Interviewer: The target is a Streptomyces PaaI family thioesterase: MLPTQRHPLDDLLGIRYEEVSAGRVLASLLLSPRIHGATGTVHGGVLAALTESAASAGGTLNTGEGEAAVCADTQIHHVRPAVSGTLHVCAVPVHRGFTQQLWSAEVFDDRNRLVSCATVQLLHVARDRAAAPAH

The starting nanobody is: EVQLVESGGGVVQPGGSLRLSCAASGFTLGFRNIYWYRQAAGIERELIAAILAAVGLIYVDSVKGRFTISRDNSENTMYLQMNSLRAEDTGLYYCATPGLTKDGRPGLYWGQGTLVTVSS

The two are predicted to dock like this:
Amino acid sequence: MLPTQRHPLDDLLGIRYEEVSAGRVLASLLLSPRIHGATGTVHGGVLAALTESAASAGGTLNTGEGEAAVCADTQIHHVRPAVSGTLHVCAVPVHRGFTQQLWSAEVFDDRNRLVSCATVQLLHVARDRAAAPAH
Amino acid sequence: EVQLVESGGGVVQPGGSLRLSCAASGFTLGFRNIYWYRQAAGIERELIAAILAAVGLIYVDSVKGRFTISRDNSENTMYLQMNSLRAEDTGLYYCATPGLTKDGRPGLYWGQGTLVTVSS
């Protein structure tokens, strides 16, 4: 099922979700020069955002009503530079606990080569009335 | 063409052992994350063990100390050694790794599954 709500950063970066479920998230990102770093390859921070967004989207589907899963820690290894084409991410839960989750996310290019791999720790937080604006 | 082929399942008594293998072809395992999943009848597949490049070996509590995941990159094969088997370990066992599938979409490559039956 595709998500009905998207984070503004996902939209800004152009992250597209192909599947979002409690057990797997599939997404993609079309590369362009506006997300390159100083070396002309995709900025490492964009890859971190991609993996965190994918993990949080799936992780929130494993929380209770009125909760969300937010990133507390990400460990990411950048294995291969990328310049153009589309990046693809597959994120899966490795541990789903009562208050925390651990997700693994791997990013690969159009030739099925590993670009980055991440492990994302998520915390369950309340988001209903505490996040609602008073105004 | 990317393929994963599991083998090594069978019927075993409680307390017994089995070694599952998963041979990969069409790509190199290398530093990719490697997963073993288990599916009991009527239940969704559950992750039971993983090798994660960022953090190492992960096991769910129900298999810790009894199962060992490993890989042999020279044979492009991953393994699951299962010891001290219990009736609740009965199910289909799948290996998996993420990647770009044939139709250009992200996904998990799955094997066909190998059946493990633990019964007296």
């Amino acid at each position: 099922m595709l998500p009905t709500q998207r984070h503004p950063l996902d939209d800004l970066l152009g992250i597209r979700y192909e599947e979002v479920s409690a057990g797997r998230v599939l997404a993609s990102l079309l590369l362009s020069p506006r997300i390159h770093g100083a070396t002309g390859t995709v900025h490492g921070g964009v890859l971190a955002a991609l993996t965190e967004s994918a993990a949080s989207a799936g992780g929130t589907l494993n929380t209770g009503e009125g909760e969300a899963a937010v990133c507390a820690d990400t460990q990411i290894h950048h294995v291969r530079p990328a310049v153009s084409g589309t990046l693809h991410v597959c994120a899966v839960p490795v541990h789903r606990g009562f208050t925390q989750q651990l997700w693994s996310a791997e990013v690969f290019d159009d030739r099925n080569r590993l670009v980055s791999c991440a492990t994302v720790q998520l915390l369950h937080v309340a988001r209903d009335r505490a996040a609602a604006p008073a105004h | 063409e990317v393929q994963l082929v599991e083998s090594g399942g069978g019927v075993v008594q409680p307390g017994g052992s089995l070694r599952l293998s998963c041979a990969a072809s069409g790509f190199t395992l290398g530093f990719r994350n490697i997963y073993w999943y288990r599916q009991a009848a009527g239940i969704e597949r559950e992750l039971i063990a993983a090798i994660l490049a960022a953090v190492g070996l992960i096991y769910v509590d129900s298999v810790k100390g009894r199962f060992t995941i490993s890989r042999d990159n020279s044979e492009n094969t991953m393994y699951l050694q299962m010891n001290s088997l219990r009736a609740e370990d009965t199910g289909l066992y799948y290996c998996a790794t993420p990647g770009l599938t044939k139709d250009g979409r992200p996904g998990l490559y799955w094997g066909q599954g190998t059946l493990v039956t633990v019964s007296s």

Designer: Nothing here is measured; all structures and binding effects are computed predictions.

Interviewer: With each chain numbered sequentially, binder A53 in CDR2 grazes target H77 and C117. What is your verdict on A53G?

Designer: Neutral; predicted binding is about flat, so the baseline stays. Glycine makes no lasting contact, and binder Y35 and V55 each lose one. The methyl group seems to matter little in this setting.

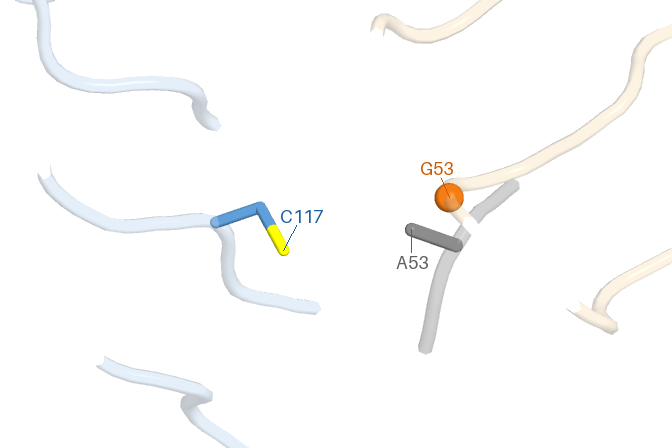
A53G is shown near target C117, with the old side chain gray, the new one orange and target residues blue. The close-ups each come from a single predicted structure, whose polar contacts are dashed; the discussion ignores those that don't recur across predictions.

Interviewer: Binder R32 in CDR1 hydrogen-bonds to the backbone of target N112. Does R32S enhance binding?

Designer: No, it sharply reduces predicted binding. No reliable binding arrangement emerges, perhaps because serine is too short to reach that target loop.

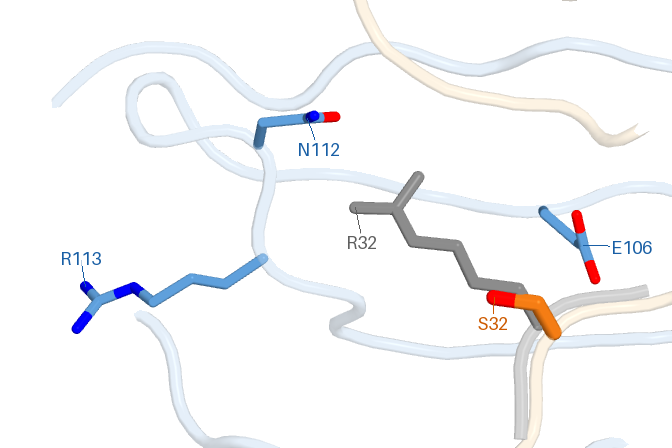
R32S is shown with target E106, N112 and R113.

Interviewer: Binder Y35 in CDR1 rests against target V92 and hydrogen-bonds to S104. Does Y35V outperform the baseline?

Designer: No, it is predicted to underperform badly, and the binder's placement becomes uncertain. Valine probably cannot replace a ring that both covers a nonpolar surface and delivers a hydroxyl.

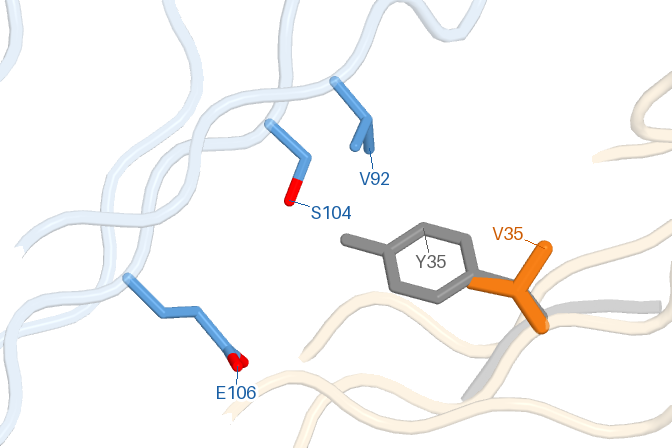
Y35V is shown with target V92, S104 and E106.

Interviewer: Binder I58 in CDR2 lies against target V94, while R32 bonds to the target's N112 backbone. How do you rate R32S+I58L?

Designer: Unfavourable; predicted binding falls steeply, with no dependable complex. R32S does that alone, so this says little about I58L.

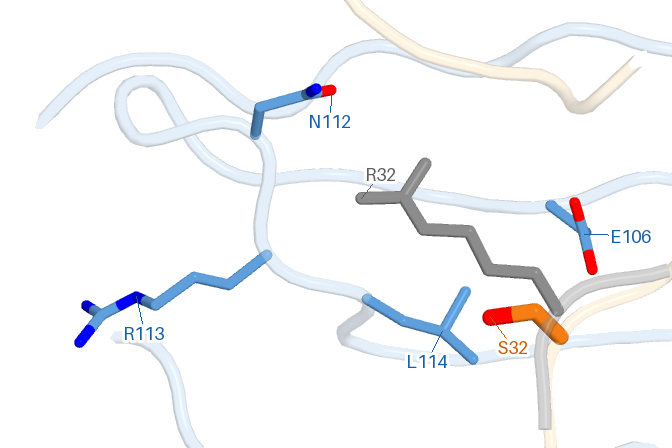
R32S is shown with target E106, N112, R113 and L114.

Interviewer: Binder A54 in CDR2 just reaches target Q75, H77 and T119. Does A54I enhance binding?

Designer: Yes, it enhances predicted binding and becomes the baseline. Isoleucine settles against target Q75, I76, H77, C117, A118 and T119. The larger hydrophobic side chain probably fills space that alanine leaves empty.

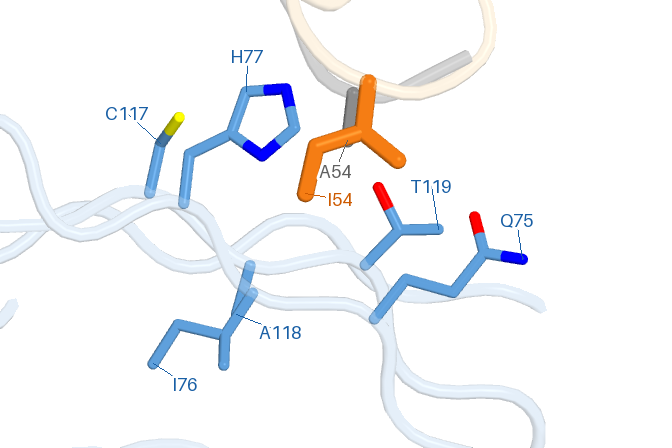
A54I is shown with target Q75, I76, H77, C117, A118 and T119.

Interviewer: In CDR3, binder G107 skims target R24, L26 and C90, and binder L108 leans on R24 and C90. Does G107Q+L108F outperform the baseline?

Designer: No, it underperforms in the prediction. Glutamine only brushes target L26, while phenylalanine sits against C90 and V92. The added bulk may fit poorly against these strands, but neither edit can be singled out.

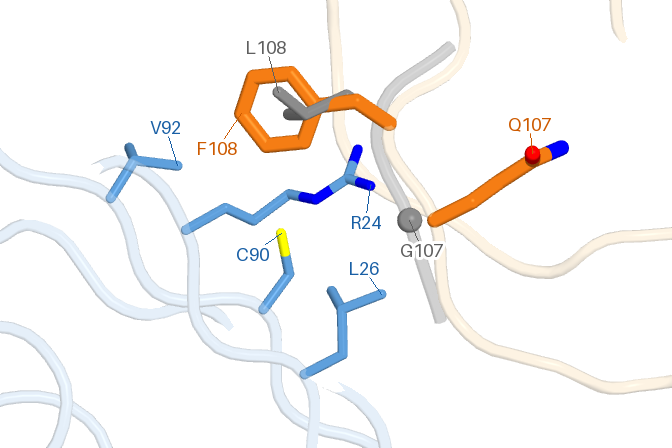
G107Q+L108F is shown with target R24, L26, C90 and V92.

Interviewer: Binder N33 in CDR1 hydrogen-bonds to target S104 and E106, and also meets E106 through packing and a backbone hydrogen bond. Your verdict on N33Y?

Designer: Unfavourable; modelled binding goes down. Tyrosine lies along target S104, E106, C117, A118 and T119, keeps the backbone bond and adds a hydrogen bond to the A118 backbone. But asparagine's side-chain bonds disappear, and binder L52 and I54 lose contacts, suggesting that the ring crowds CDR2.

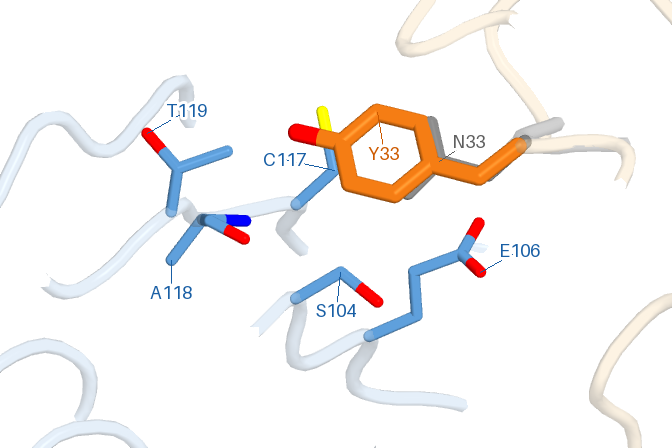
N33Y is shown with target S104, E106, C117, A118 and T119.

Interviewer: Binder Y35 engages target V92 and S104, while binder G99 in CDR3 grazes F108 and N112. Does Y35S+G99M enhance binding?

Designer: No, it greatly reduces predicted binding, leaving no trustworthy placement. Losing the tyrosine ring is a plausible cause, as with Y35V, though methionine may contribute.

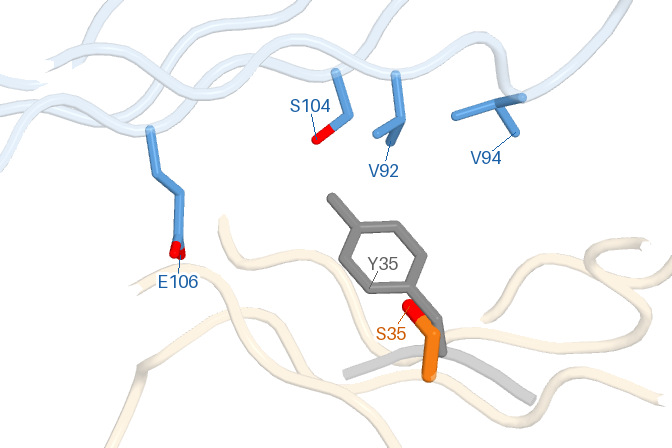
Y35S is shown with target V92, V94, S104 and E106.

Interviewer: Binder N33 bonds to target S104 and E106, whereas G56 in CDR2 has no consistent partner. Does N33S+G56Q outperform the baseline?

Designer: Yes, it is predicted to outperform, and both edits carry forward. Serine keeps the side-chain and backbone bonds to target E106, and glutamine brushes T119. Binder L100 gains contact with target F108, and binder P106 with V89, although binder I54 loses some packing. A smaller residue at 33 may let CDR3 settle closer, but the two edits' effects cannot be separated.

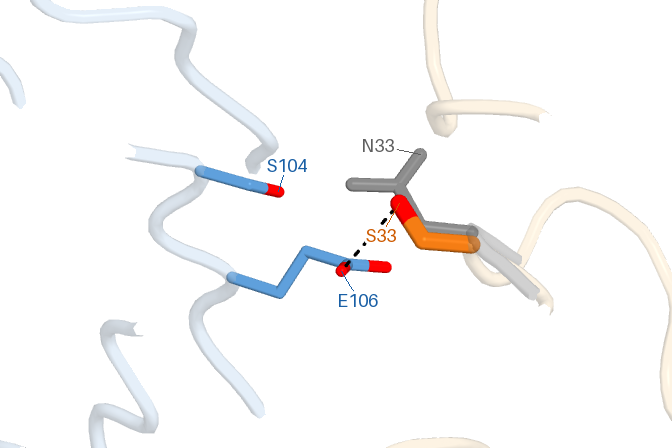
N33S is shown with target S104 and E106.

Interviewer: Binder A53 now grazes only target C117. What verdict would you give A53G on this baseline?

Designer: Favourable; predicted binding goes up, and the edit is kept. Glycine lightly contacts target E106 and C117, and binder L108 gains packing against target V92. Since the same edit is neutral in the starting design, its benefit probably depends on the intervening edits, perhaps by letting CDR2 flex around them.

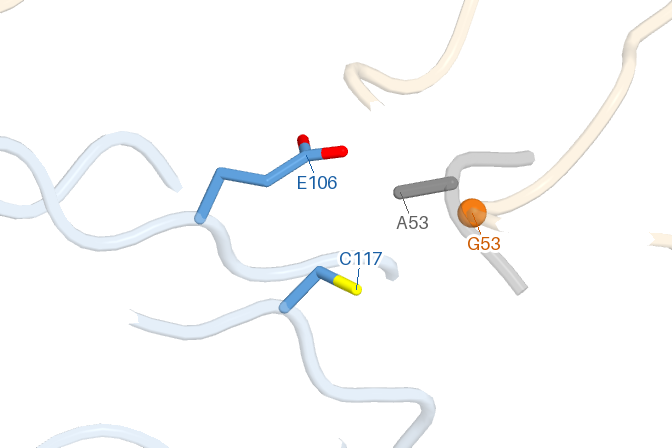
A53G is shown with target E106 and C117.

Interviewer: Binder L108 rests on target C90 and V92. Does L108P enhance binding?

Designer: No, expected binding drops sharply. Proline makes only glancing contact with target R24 and C90. It likely gives up leucine's hydrophobic reach while also constraining the backbone.

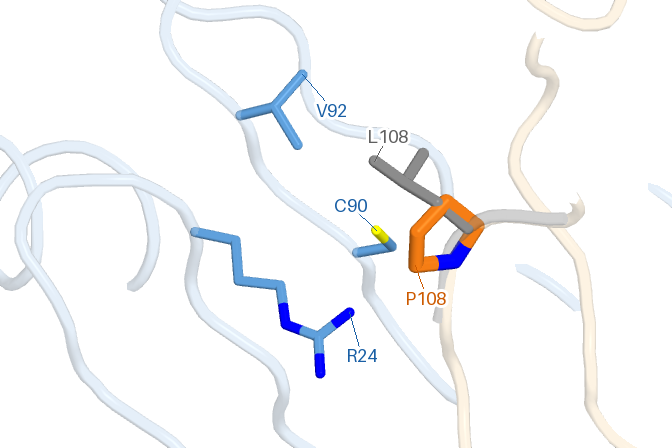
L108P is shown with target R24, C90 and V92.

Interviewer: Binder G99 sits at the edge of target F108 and N112. Does G99L outperform the baseline?

Designer: No, it is predicted to underperform by a wide margin. Leucine presses against target N112, but binder L100 loses its packing there, and binder R32 and P106 lose theirs with target F108 and V89, respectively. Despite gains at binder S33 and Y35, the new side chain seems to displace useful neighbours.

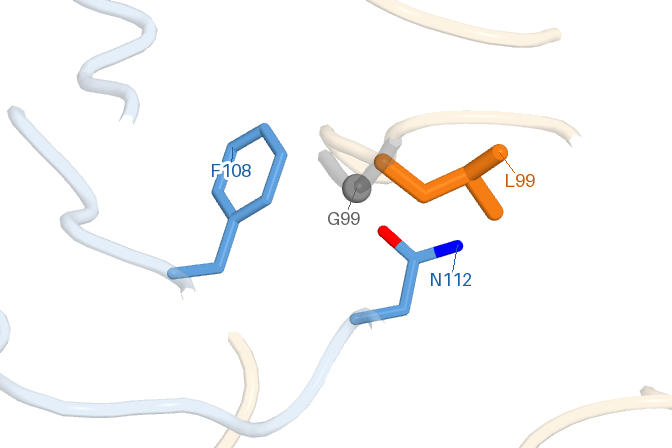
G99L is shown with target F108 and N112.

Interviewer: In this baseline, binder S33 hydrogen-bonds to target S104 and E106, with a backbone bond to E106 too. How do you rate S33T?

Designer: Unfavourable; computed binding goes down. Threonine retains both side-chain bonds but loses the backbone one. Its extra methyl may nudge the main chain out of position.

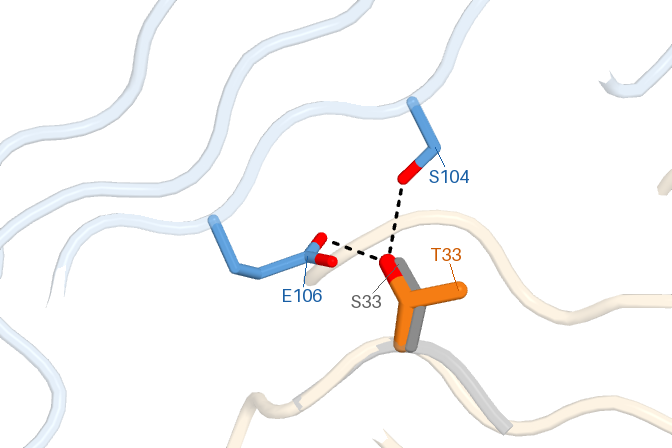
S33T is shown with target S104 and E106.

Interviewer: Binder G107 lightly contacts target R24, L26 and C90. Does G107A enhance binding?

Designer: No, predicted binding is essentially unaltered, so glycine stays. Alanine skims target L26 and C90, and binder L108 loses its packing with V92. A methyl appears tolerable here without adding anything.

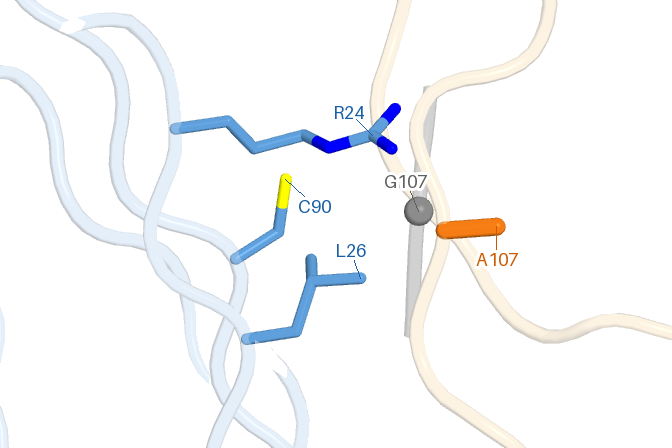
G107A is shown with target R24, L26 and C90.

Interviewer: From that same glycine beside target R24, L26 and C90, does G107R outperform the baseline?

Designer: No, it underperforms heavily in the prediction. Arginine only grazes target L26 and C90. Binder Y35 gains packing with target S104, but binder L100 loses contact with F108, and binder Y109 its hydrogen bond to N112. Bulk, or a positive charge near target R24, may shift CDR3.

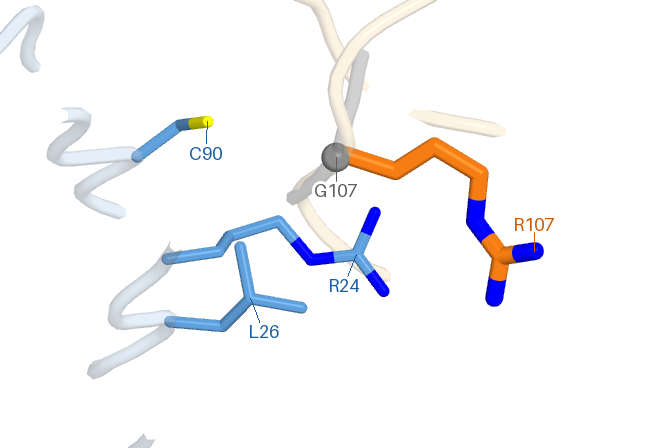
G107R is shown with target R24, L26 and C90.

Interviewer: Which variant ranks highest overall?

Designer: N33S+A53G+A54I+G56Q, which is predicted to bind far better than the start, with moderate confidence in its interface. Its sequence is: EVQLVESGGGVVQPGGSLRLSCAASGFTLGFRSIYWYRQAAGIERELIAAILGIVQLIYVDSVKGRFTISRDNSENTMYLQMNSLRAEDTGLYYCATPGLTKDGRPGLYWGQGTLVTVSS

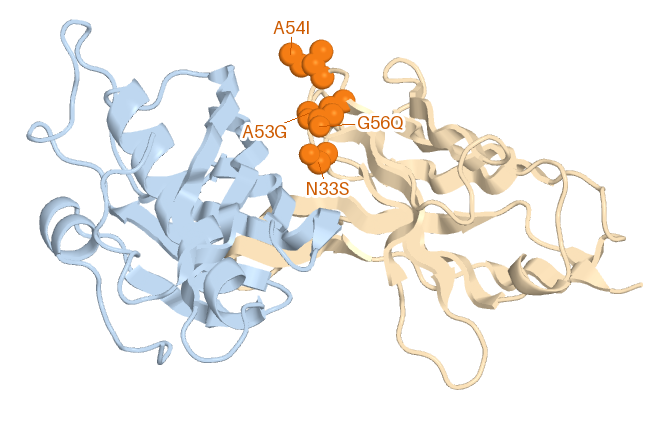
The whole final complex is shown with the target pale blue, the binder pale orange and side chains that differ from the start as orange spheres.

Interviewer: What does this target want from a binder?

Designer: The predictions favour nonpolar coverage of its strands, held in place by hydrogen bonds to target S104, E106 and N112. In CDR1, that means a long arginine at 32 reaching the N112 backbone, a small serine at 33 bonding to S104 and E106, and tyrosine at 35 spanning V92 and S104.

In CDR2, they favour isoleucine at 54 against target H77 and, with the other retained edits, glycine at 53. Glutamine at 56 has no separately established benefit. Binder L52 and I58, with framework L47, cover target V94.

In CDR3, leucine at 108 suits target C90 and V92. Binder P98, L100 and P106 add packing, and Y109 bonds to target N112, though no variant tests those positions.

The predictions argue against shortening binder R32 or Y35, branching or a ring at 33, proline at 108, and large side chains at 99 or 107. A residue with little contact may have room to grow, as at 54, but extra bulk can also cost its neighbours their contacts.